Biochemist: The site is largely helical, with leucines, alanines and an exposed glycine lying among charged side chains. How does a nanobody cover the greasy part without burying a charge unpaired?

Structural biologist: That is the problem posed by this target, a DUF3572 domain-containing protein from Devosia. All structures and binding effects here come from prediction, with no laboratory measurement behind them.

Biochemist: The target sequence is: MTFTSRFPEDEKKQKSTSHKQFAEAALGYLAAAPDELARFMAAAGYDPDQLRSAIDSNELDLALMDYFATNEPALLAMCSNMKLDVESFMAAWRRLNGAL

The starting nanobody, numbered sequentially rather than by an antibody scheme, is: EVQLQESGGGLVQAGGSLRLSCAASGSTISSYLMGWYRQAPGKQREVVAVILPSGFTNYVDSVKGRFTISRDNAKNTVYLQMNSLKPEDTAVYYCNVLGLLSDDPGEWGKGTLVTVSS

Predicted starting complex, target first:
């Protein structure tokens, strides 16, 4: 048993629930919630073509995380719908923004 | 540009199942957010299910647990497995990329009709 191996591999499995997973769930939620999608696109400055082109980009991931982190009612609705832990989402968002 | 063809609709009794297919050509769909949408007579088109390039899926509440969206990248095809069908699922079903915000008729195919009888 190697503590480092188990710890990094546990971190990798926890990383599959990291900011990328939260951004992915957020996008999946918005795609099935057209009114909220429109609000996100207006706030983040995307038109439909720009959004389609931005899929899988770091910029879109950050915009998704920021949108929900700064709109608590939307965050609670998304996390409830997607079975996500709100505090884990916020921790992932803080890690993205805590890098100086 | 991707071109999409829906198929698999038909008449089915309530409680029954159907599998819809969305065959894509002109581009691979592996990098697209794909969705199934439906329009019942006299209603606006609504989202039913979506699948992200990663394979992540989401559904509207009315179909959760009954419908399953999937993608076969080797066949360049998206599927909608519909189980436990209800009369209120009766609609023309469409597939598309994430572009449903456009009502432009040229951005939608002819769809495939699903009729669920009681």
């Amino acid at each position: 048993m190697t503590f480092t191996s188990r710890f990094p591999e546990d971190e990798k499995k926890q990383k599959s629930t990291s900011h990328k997973q939260f951004a992915e769930a957020a996008l999946g939620y918005l795609a099935a919630a057209p009114d909220e999608l429109a609000r996100f696109m207006a706030a983040a400055g995307y038109d439909p073509d720009q959004l389609r082109s931005a899929i899988d980009s770091n910029e879109l991931d950050l915009a998704l995380m920021d949108y929900f982190a700064t709109n608590e009612p939307a965050l609670l609705a998304m996390c409830s719908n997607m079975k996500l832990d709100v505090e884990s989402f916020m921790a992932a968002w803080r890690r993205l923004n805590g890098a100086l | 540009e991707v071109q999409l063809q829906e198929s698999g609709g038909g008449l089915v009794q309530a409680g029954g199942s159907l599998r819809l297919s969305c065959a894509a050509s002109g581009s691979t769909i592996s990098s697209y957010l794909m969705g199934w949408y439906r329009q019942a007579p006299g209603k606006q088109r609504e989202v039913v299910a979506v699948i992200l390039p990663s394979g992540f899926t989401n559904y509207v509440d009315s179909v959760k647990g009954r419908f399953t969206i999937s993608r076969d990248n080797a066949k360049n095809t998206v599927y909608l497995q519909m189980n436990s069908l209800k009369p209120e699922d009766t609609a023309v079903y469409y597939c598309n990329v994430l572009g449903l915000l456009s009502d432009d008729p040229g951005e939608w195919g002819k769809g495939t009709l699903v009729t669920v009888s009681s």

Where does it sit?

Structural biologist: Its CDR2 lies over the target helix bearing Glu24, Leu27, Gly28 and Ala31. CDR1 touches target Leu27, Ala31 and Ile55, while CDR3 reaches target Pro48, Leu51 and Arg52. Each mutant is built on, and compared with, the working design, meaning the best so far.

Biochemist: How would you classify the effect of P53M, in CDR2?

Structural biologist: Predicted binding is greatly decreased. Methionine touches target Ile55 as proline does, but binder Leu33 loses Ile55 and binder Leu52 loses target Leu27, despite new contacts elsewhere. Proline's ring probably holds the loop in a shape that positions its neighbours.

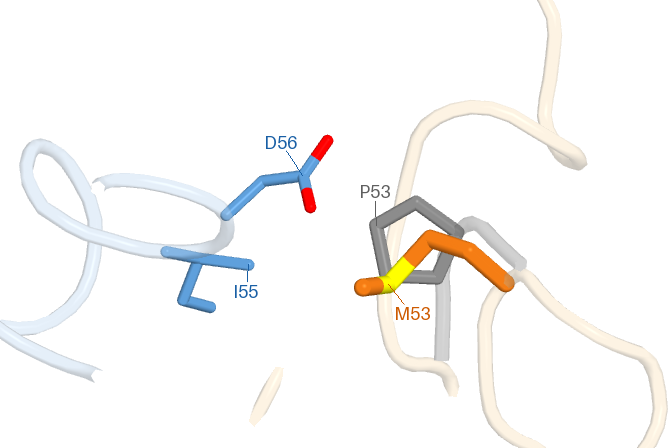
P53M beside target Ile55 and Asp56, with the old side chain gray, the new one orange and target residues blue. Each close-up shows one of several predicted models, with close polar atoms joined by dashes; only those that persist from model to model count as bonds in the text.

Biochemist: Does binding rise with P53V?

Structural biologist: No, it is predicted to fall steeply, and the model cannot place this mutant reliably. Valine is near proline in size but leaves the backbone freer, which again suggests that the ring matters.

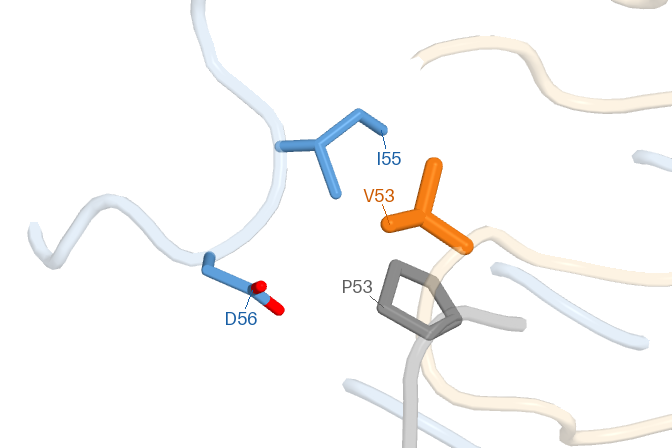
P53V with target Ile55 and Asp56.

Biochemist: So if I introduce N58A and Y59F in CDR2, does binding go down?

Structural biologist: Yes, it drops sharply in the prediction. Binder Asn58 hydrogen-bonds to the target's Gly28 backbone and rests against Gly28 and Met82; alanine touches target Ser5 instead. The pose shifts, and Phe59 gains a backbone bond to target Thr4, but CDR3 loses packing against target Leu51 and Arg52. Neither edit can be blamed alone.

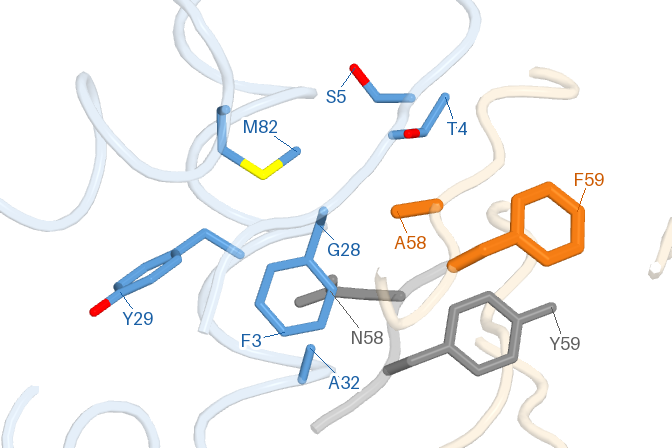
N58A and Y59F near target Thr4, Ser5, Gly28 and Met82.

Biochemist: Is complex formation favoured or disfavoured by S31D, in CDR1?

Structural biologist: Favoured, by the model. Serine only grazes target Ile55, and aspartate has no lasting partner. Binder Leu98 picks up target Ala31, but the contacts don't really explain the gain. S31D enters the working design.

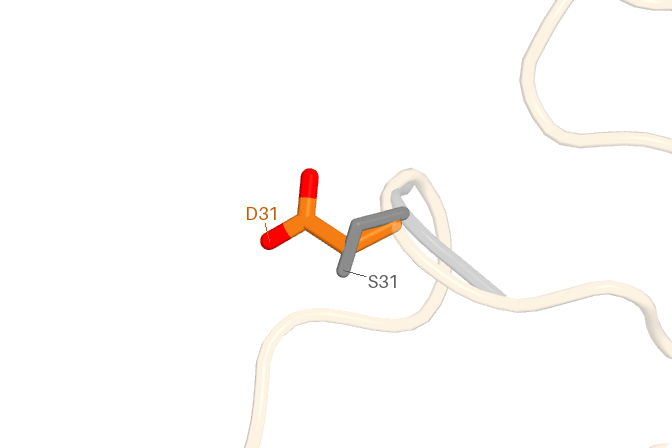
S31D, with no target residue near enough to draw.

Biochemist: With L100D and L101A in CDR3, is binding tighter or looser?

Structural biologist: Much looser, as predicted. Binder Leu100 lies against target Pro34, and Leu101 against target Leu37, Met41 and Pro48. Aspartate merely brushes Pro48, alanine makes no stable contact, and binder Val97 loses a backbone bond to target Arg52. Stripping two greasy side chains from a nonpolar patch plausibly explains the loss.

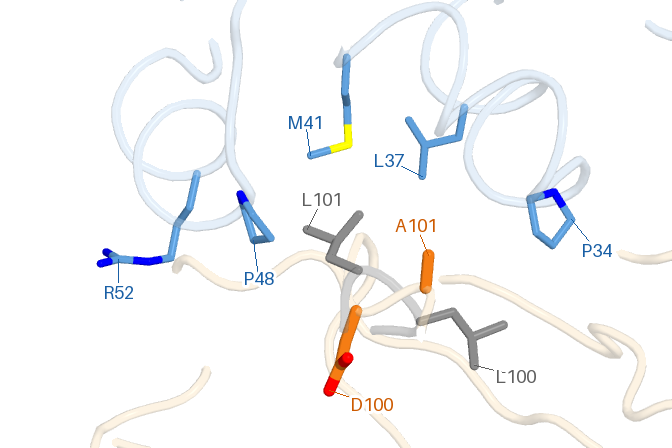
L100D and L101A facing target Pro34, Leu37, Met41 and Pro48.

Biochemist: What's the verdict on F56Y, in CDR2?

Structural biologist: Unfavourable, with far weaker predicted binding. Phenylalanine covers target Glu24, Ala25, Gly28 and Met82; tyrosine keeps all but Gly28. The added hydroxyl gains no hydrogen bond, so it may crowd the site or shed water without compensation, though the contacts change little for so large an effect.

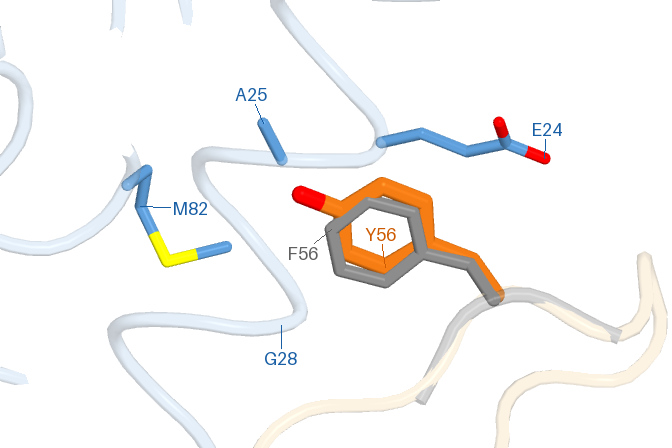
F56Y against target Glu24, Ala25, Gly28 and Met82.

Biochemist: Classify Y32D with L33I, both in CDR1.

Structural biologist: Computed binding is increased. Binder Tyr32 has no regular partner, whereas aspartate forms a salt bridge with target Arg52. Isoleucine keeps leucine's contacts with target Leu27 and Ile55 but gives up Ala31, and CDR3 loses some contacts as it rearranges. The charge pair is a likely contributor, though the edits aren't separated. Both carry forward.

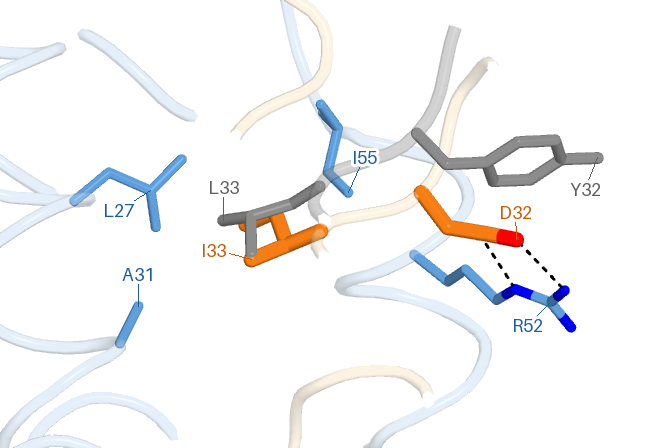
Y32D and L33I with target Leu27, Ala31, Arg52 and Ile55.

Biochemist: Does binding rise after V50Y and S54K, in CDR2?

Structural biologist: No, the prediction falls a long way, with no dependable placement. In the working design, Val50 sits against target Ala31 and Ser54 hydrogen-bonds to target Glu24. Tyrosine may be too bulky, and lysine, although complementary in charge, may be too long to replace that short link.

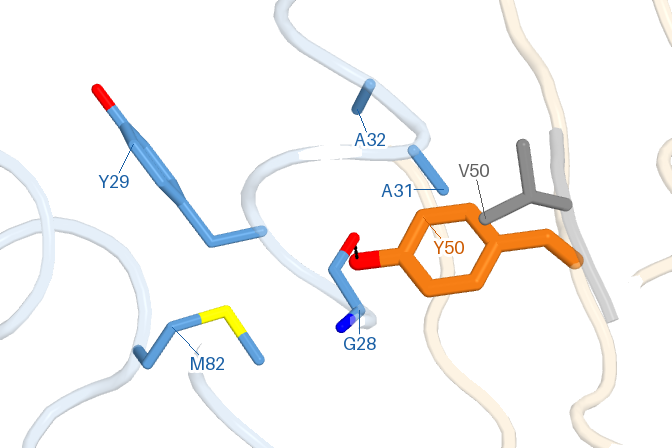
V50Y near target Gly28, Tyr29, Ala31, Ala32 and Met82.

Biochemist: If I put G99W into CDR3, does binding go down?

Structural biologist: No, it is expected to hold steady. Glycine makes no persistent contact, while tryptophan spreads over target Pro48, Arg52 and Ile55. There is room, but the extra contact brings no clear benefit, so the working design keeps Gly99.

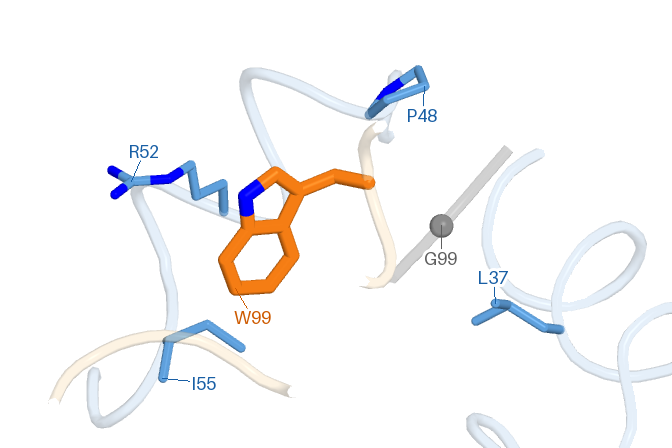
G99W beside target Leu37, Pro48, Arg52 and Ile55.

Biochemist: Does G99I favour or disfavour the complex?

Structural biologist: Neither; modelled formation is essentially unaffected. Isoleucine reaches target Pro48, Leu51 and Arg52, while binder Leu100 loses target Met41. With either substitution, added packing may just offset the loss of glycine's backbone freedom. Gly99 stays.

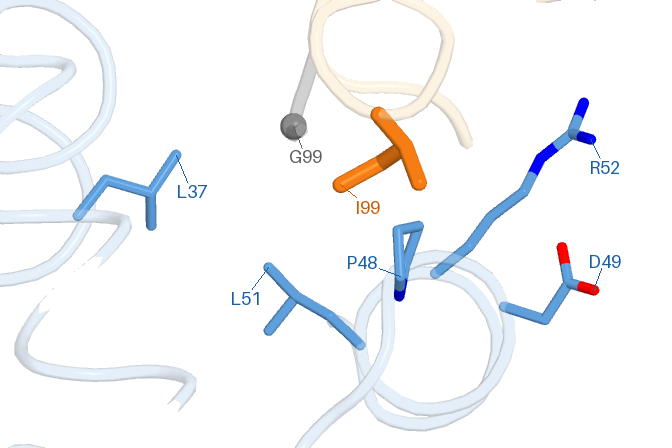
G99I beside target Pro48, Leu51 and Arg52.

Biochemist: Does the CDR2 mutant with L52F and N58F bind more tightly or more loosely?

Structural biologist: Far more loosely, by prediction, and its position is uncertain. In the working design, Leu52 touches target Leu27 and Gly28, and Asn58 bonds to the Gly28 backbone. Both lie close to the helix, where rigid rings may not fit, and phenylalanine cannot make that hydrogen bond.

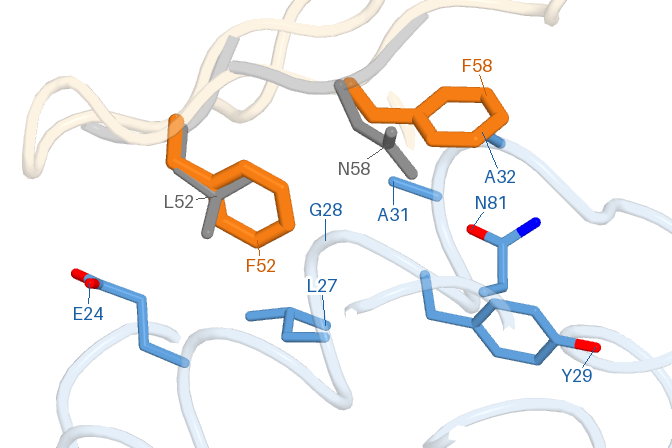
L52F and N58F, overlaid on the working design's pose, near target Leu27, Gly28 and Ala32.

Biochemist: And the verdict on N58M in CDR2 with D104S in CDR3?

Structural biologist: Favourable: predicted binding improves. Methionine gives up asparagine's hydrogen bond and its contact with target Ala32, keeps target Gly28 and Met82, and adds target Phe3. The pose shifts: framework Val47 also meets Phe3, framework Tyr37 bonds to the target's Ala31 backbone, and binder Phe56 leaves Gly28 and Met82.

A flexible nonpolar chain seems suited to joining the target's helices to its N-terminal strand. Binder position 104 has no steady contact either way, but losing its charge could matter too. Both edits are kept.

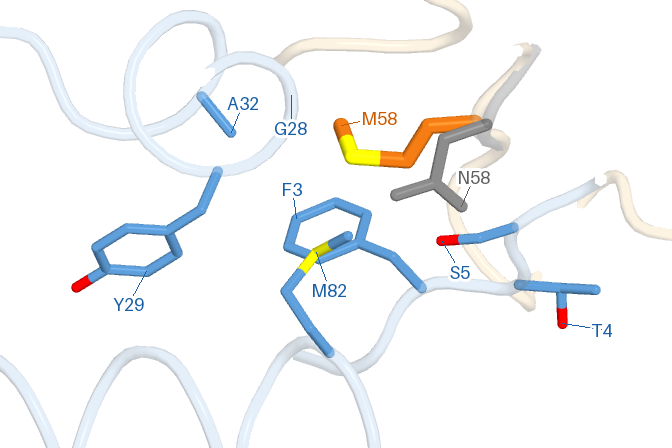
N58M, with the two binders superimposed, among target Phe3, Gly28, Ala32 and Met82.

Biochemist: How do you classify S54I in CDR2 with L101Y in CDR3?

Structural biologist: Expected binding is greatly decreased, and no trustworthy arrangement emerges. Isoleucine cannot replace serine's hydrogen bond to target Glu24, and tyrosine adds bulk where binder Leu101 now touches target Ala31. Either could be responsible.

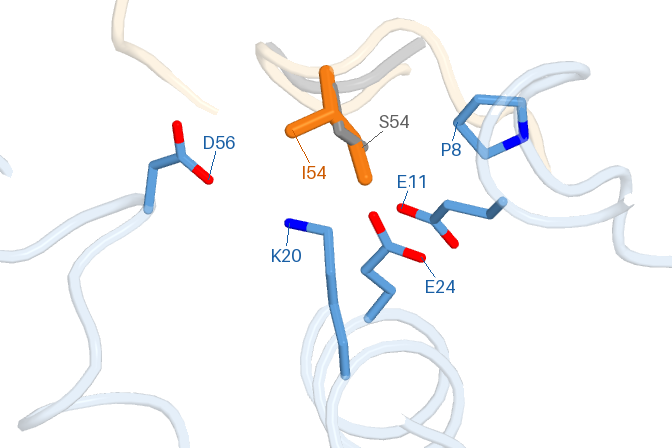
S54I, overlaid on the working design's pose, near target Pro8, Glu11, Lys20 and Glu24.

Biochemist: Does binding rise with F56L and T57I, in CDR2?

Structural biologist: No, it falls heavily in the model. Binder Phe56 now spans target Ser5, Phe7, Glu24 and Ala25; leucine retains only Glu24. Binder Thr57's backbone bond to target Arg6 disappears with isoleucine, the pose moves, and binder Val47 and Met58 lose target Phe3. Together, the edits appear to loosen the hold on the target's strand.

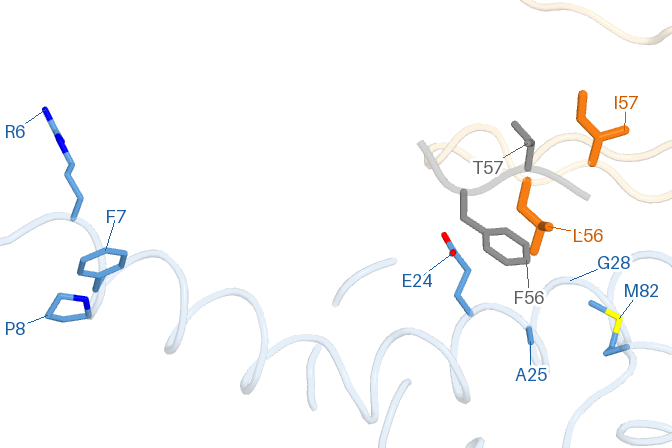
F56L and T57I with target Arg6, Phe7, Glu24 and Ala25.

Biochemist: So if I introduce D32W in CDR1 and M58L in CDR2, does binding go down?

Structural biologist: Yes, a drop is predicted. Tryptophan lies against target Arg52 but forfeits the salt bridge, while leucine keeps methionine's partners, target Phe3, Gly28 and Met82. In CDR3, Leu98 gains target Leu51 and Leu101 loses target Ala31. The missing charge pair is the likelier cause, although leucine's branching could contribute.

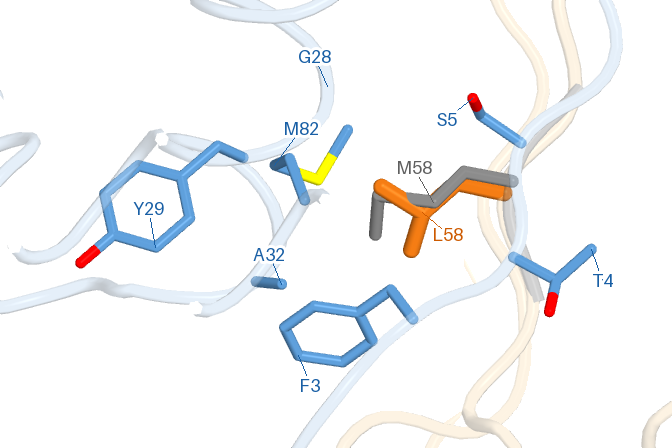
M58L among target Phe3, Gly28 and Met82.

Biochemist: Is the complex favoured or disfavoured by Y59N, in CDR2?

Structural biologist: Neither; computed binding is about the same. Tyrosine and asparagine both bond to target Thr4 backbone to backbone, which presumably makes the ring dispensable. The working design retains Tyr59.

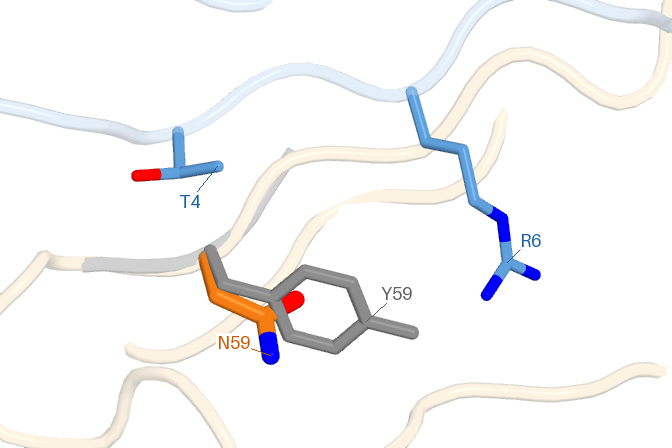
Y59N alongside target Thr4 and Arg6.

Biochemist: With I33T in CDR1 and M58F in CDR2, is binding tighter or looser?

Structural biologist: Much looser in the prediction, with no credible docking. Threonine puts a hydroxyl where isoleucine meets the greasy target Leu27 and Ile55. Phenylalanine may fit poorly into methionine's place between target Phe3, Gly28 and Met82. Their shares can't be separated.

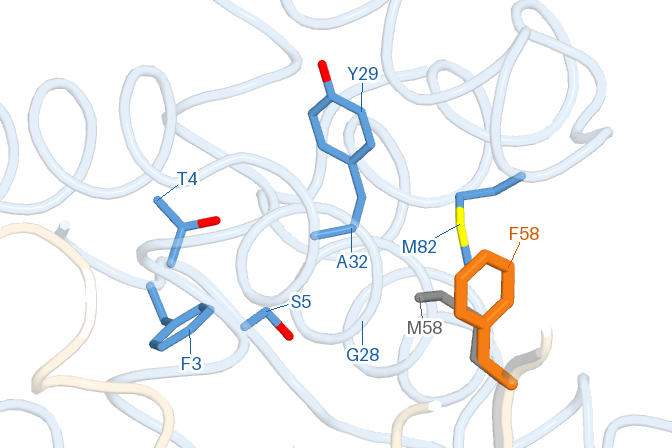
M58F near target Phe3, Gly28, Ala32 and Met82.

Biochemist: Which design comes out best overall?

Structural biologist: The one carrying S31D, Y32D, L33I, N58M and D104S. It is predicted to bind far better than the start, and its interface is modelled with confidence. Its sequence is: EVQLQESGGGLVQAGGSLRLSCAASGSTISDDIMGWYRQAPGKQREVVAVILPSGFTMYVDSVKGRFTISRDNAKNTVYLQMNSLKPEDTAVYYCNVLGLLSDSPGEWGKGTLVTVSS

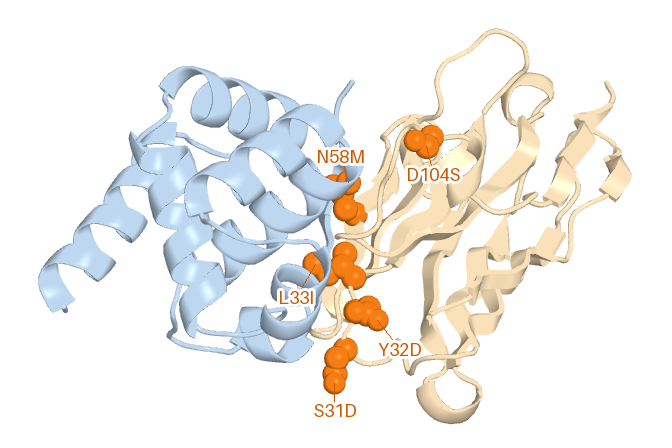
The whole final complex, with the target pale blue, the binder pale orange and side chains that differ from the start as orange spheres.

Biochemist: What does this target want from a binder?

Structural biologist: The predictions favour a close-fitting nonpolar centre. That means binder Ile33 against target Leu27 and Ile55, Val50 against target Ala31, Leu52 against target Glu24 and Leu27, and flexible Met58 against target Phe3, Gly28 and Met82. Pro53 and Phe56 have the firmest support, since single replacements at either are predicted to cost heavily. In CDR3, the leucines supply further greasy cover.

Around that centre, they favour short polar partners: binder Asp32 for target Arg52, and Ser54 for target Glu24. Aspartate is also preferred at binder position 31, for unclear reasons. Binder Thr57, Tyr59 and Asp61 pair through their backbones with the target's N-terminal stretch, and Asp61 also forms a salt bridge with target Lys83. Binder positions 59 and 99 tolerate the substitutions tried, without gain.

The predictions argue against replacing Pro53, adding a hydroxyl to Phe56, or trading away both Leu100 and Leu101. They also discourage aromatic rings at binder positions 50, 52 and 58, and giving up the Asp32 or Ser54 links, though that evidence comes from paired edits. Binder Asp103 remains close to target Asp35, a like-charge pairing that none of these mutants tests.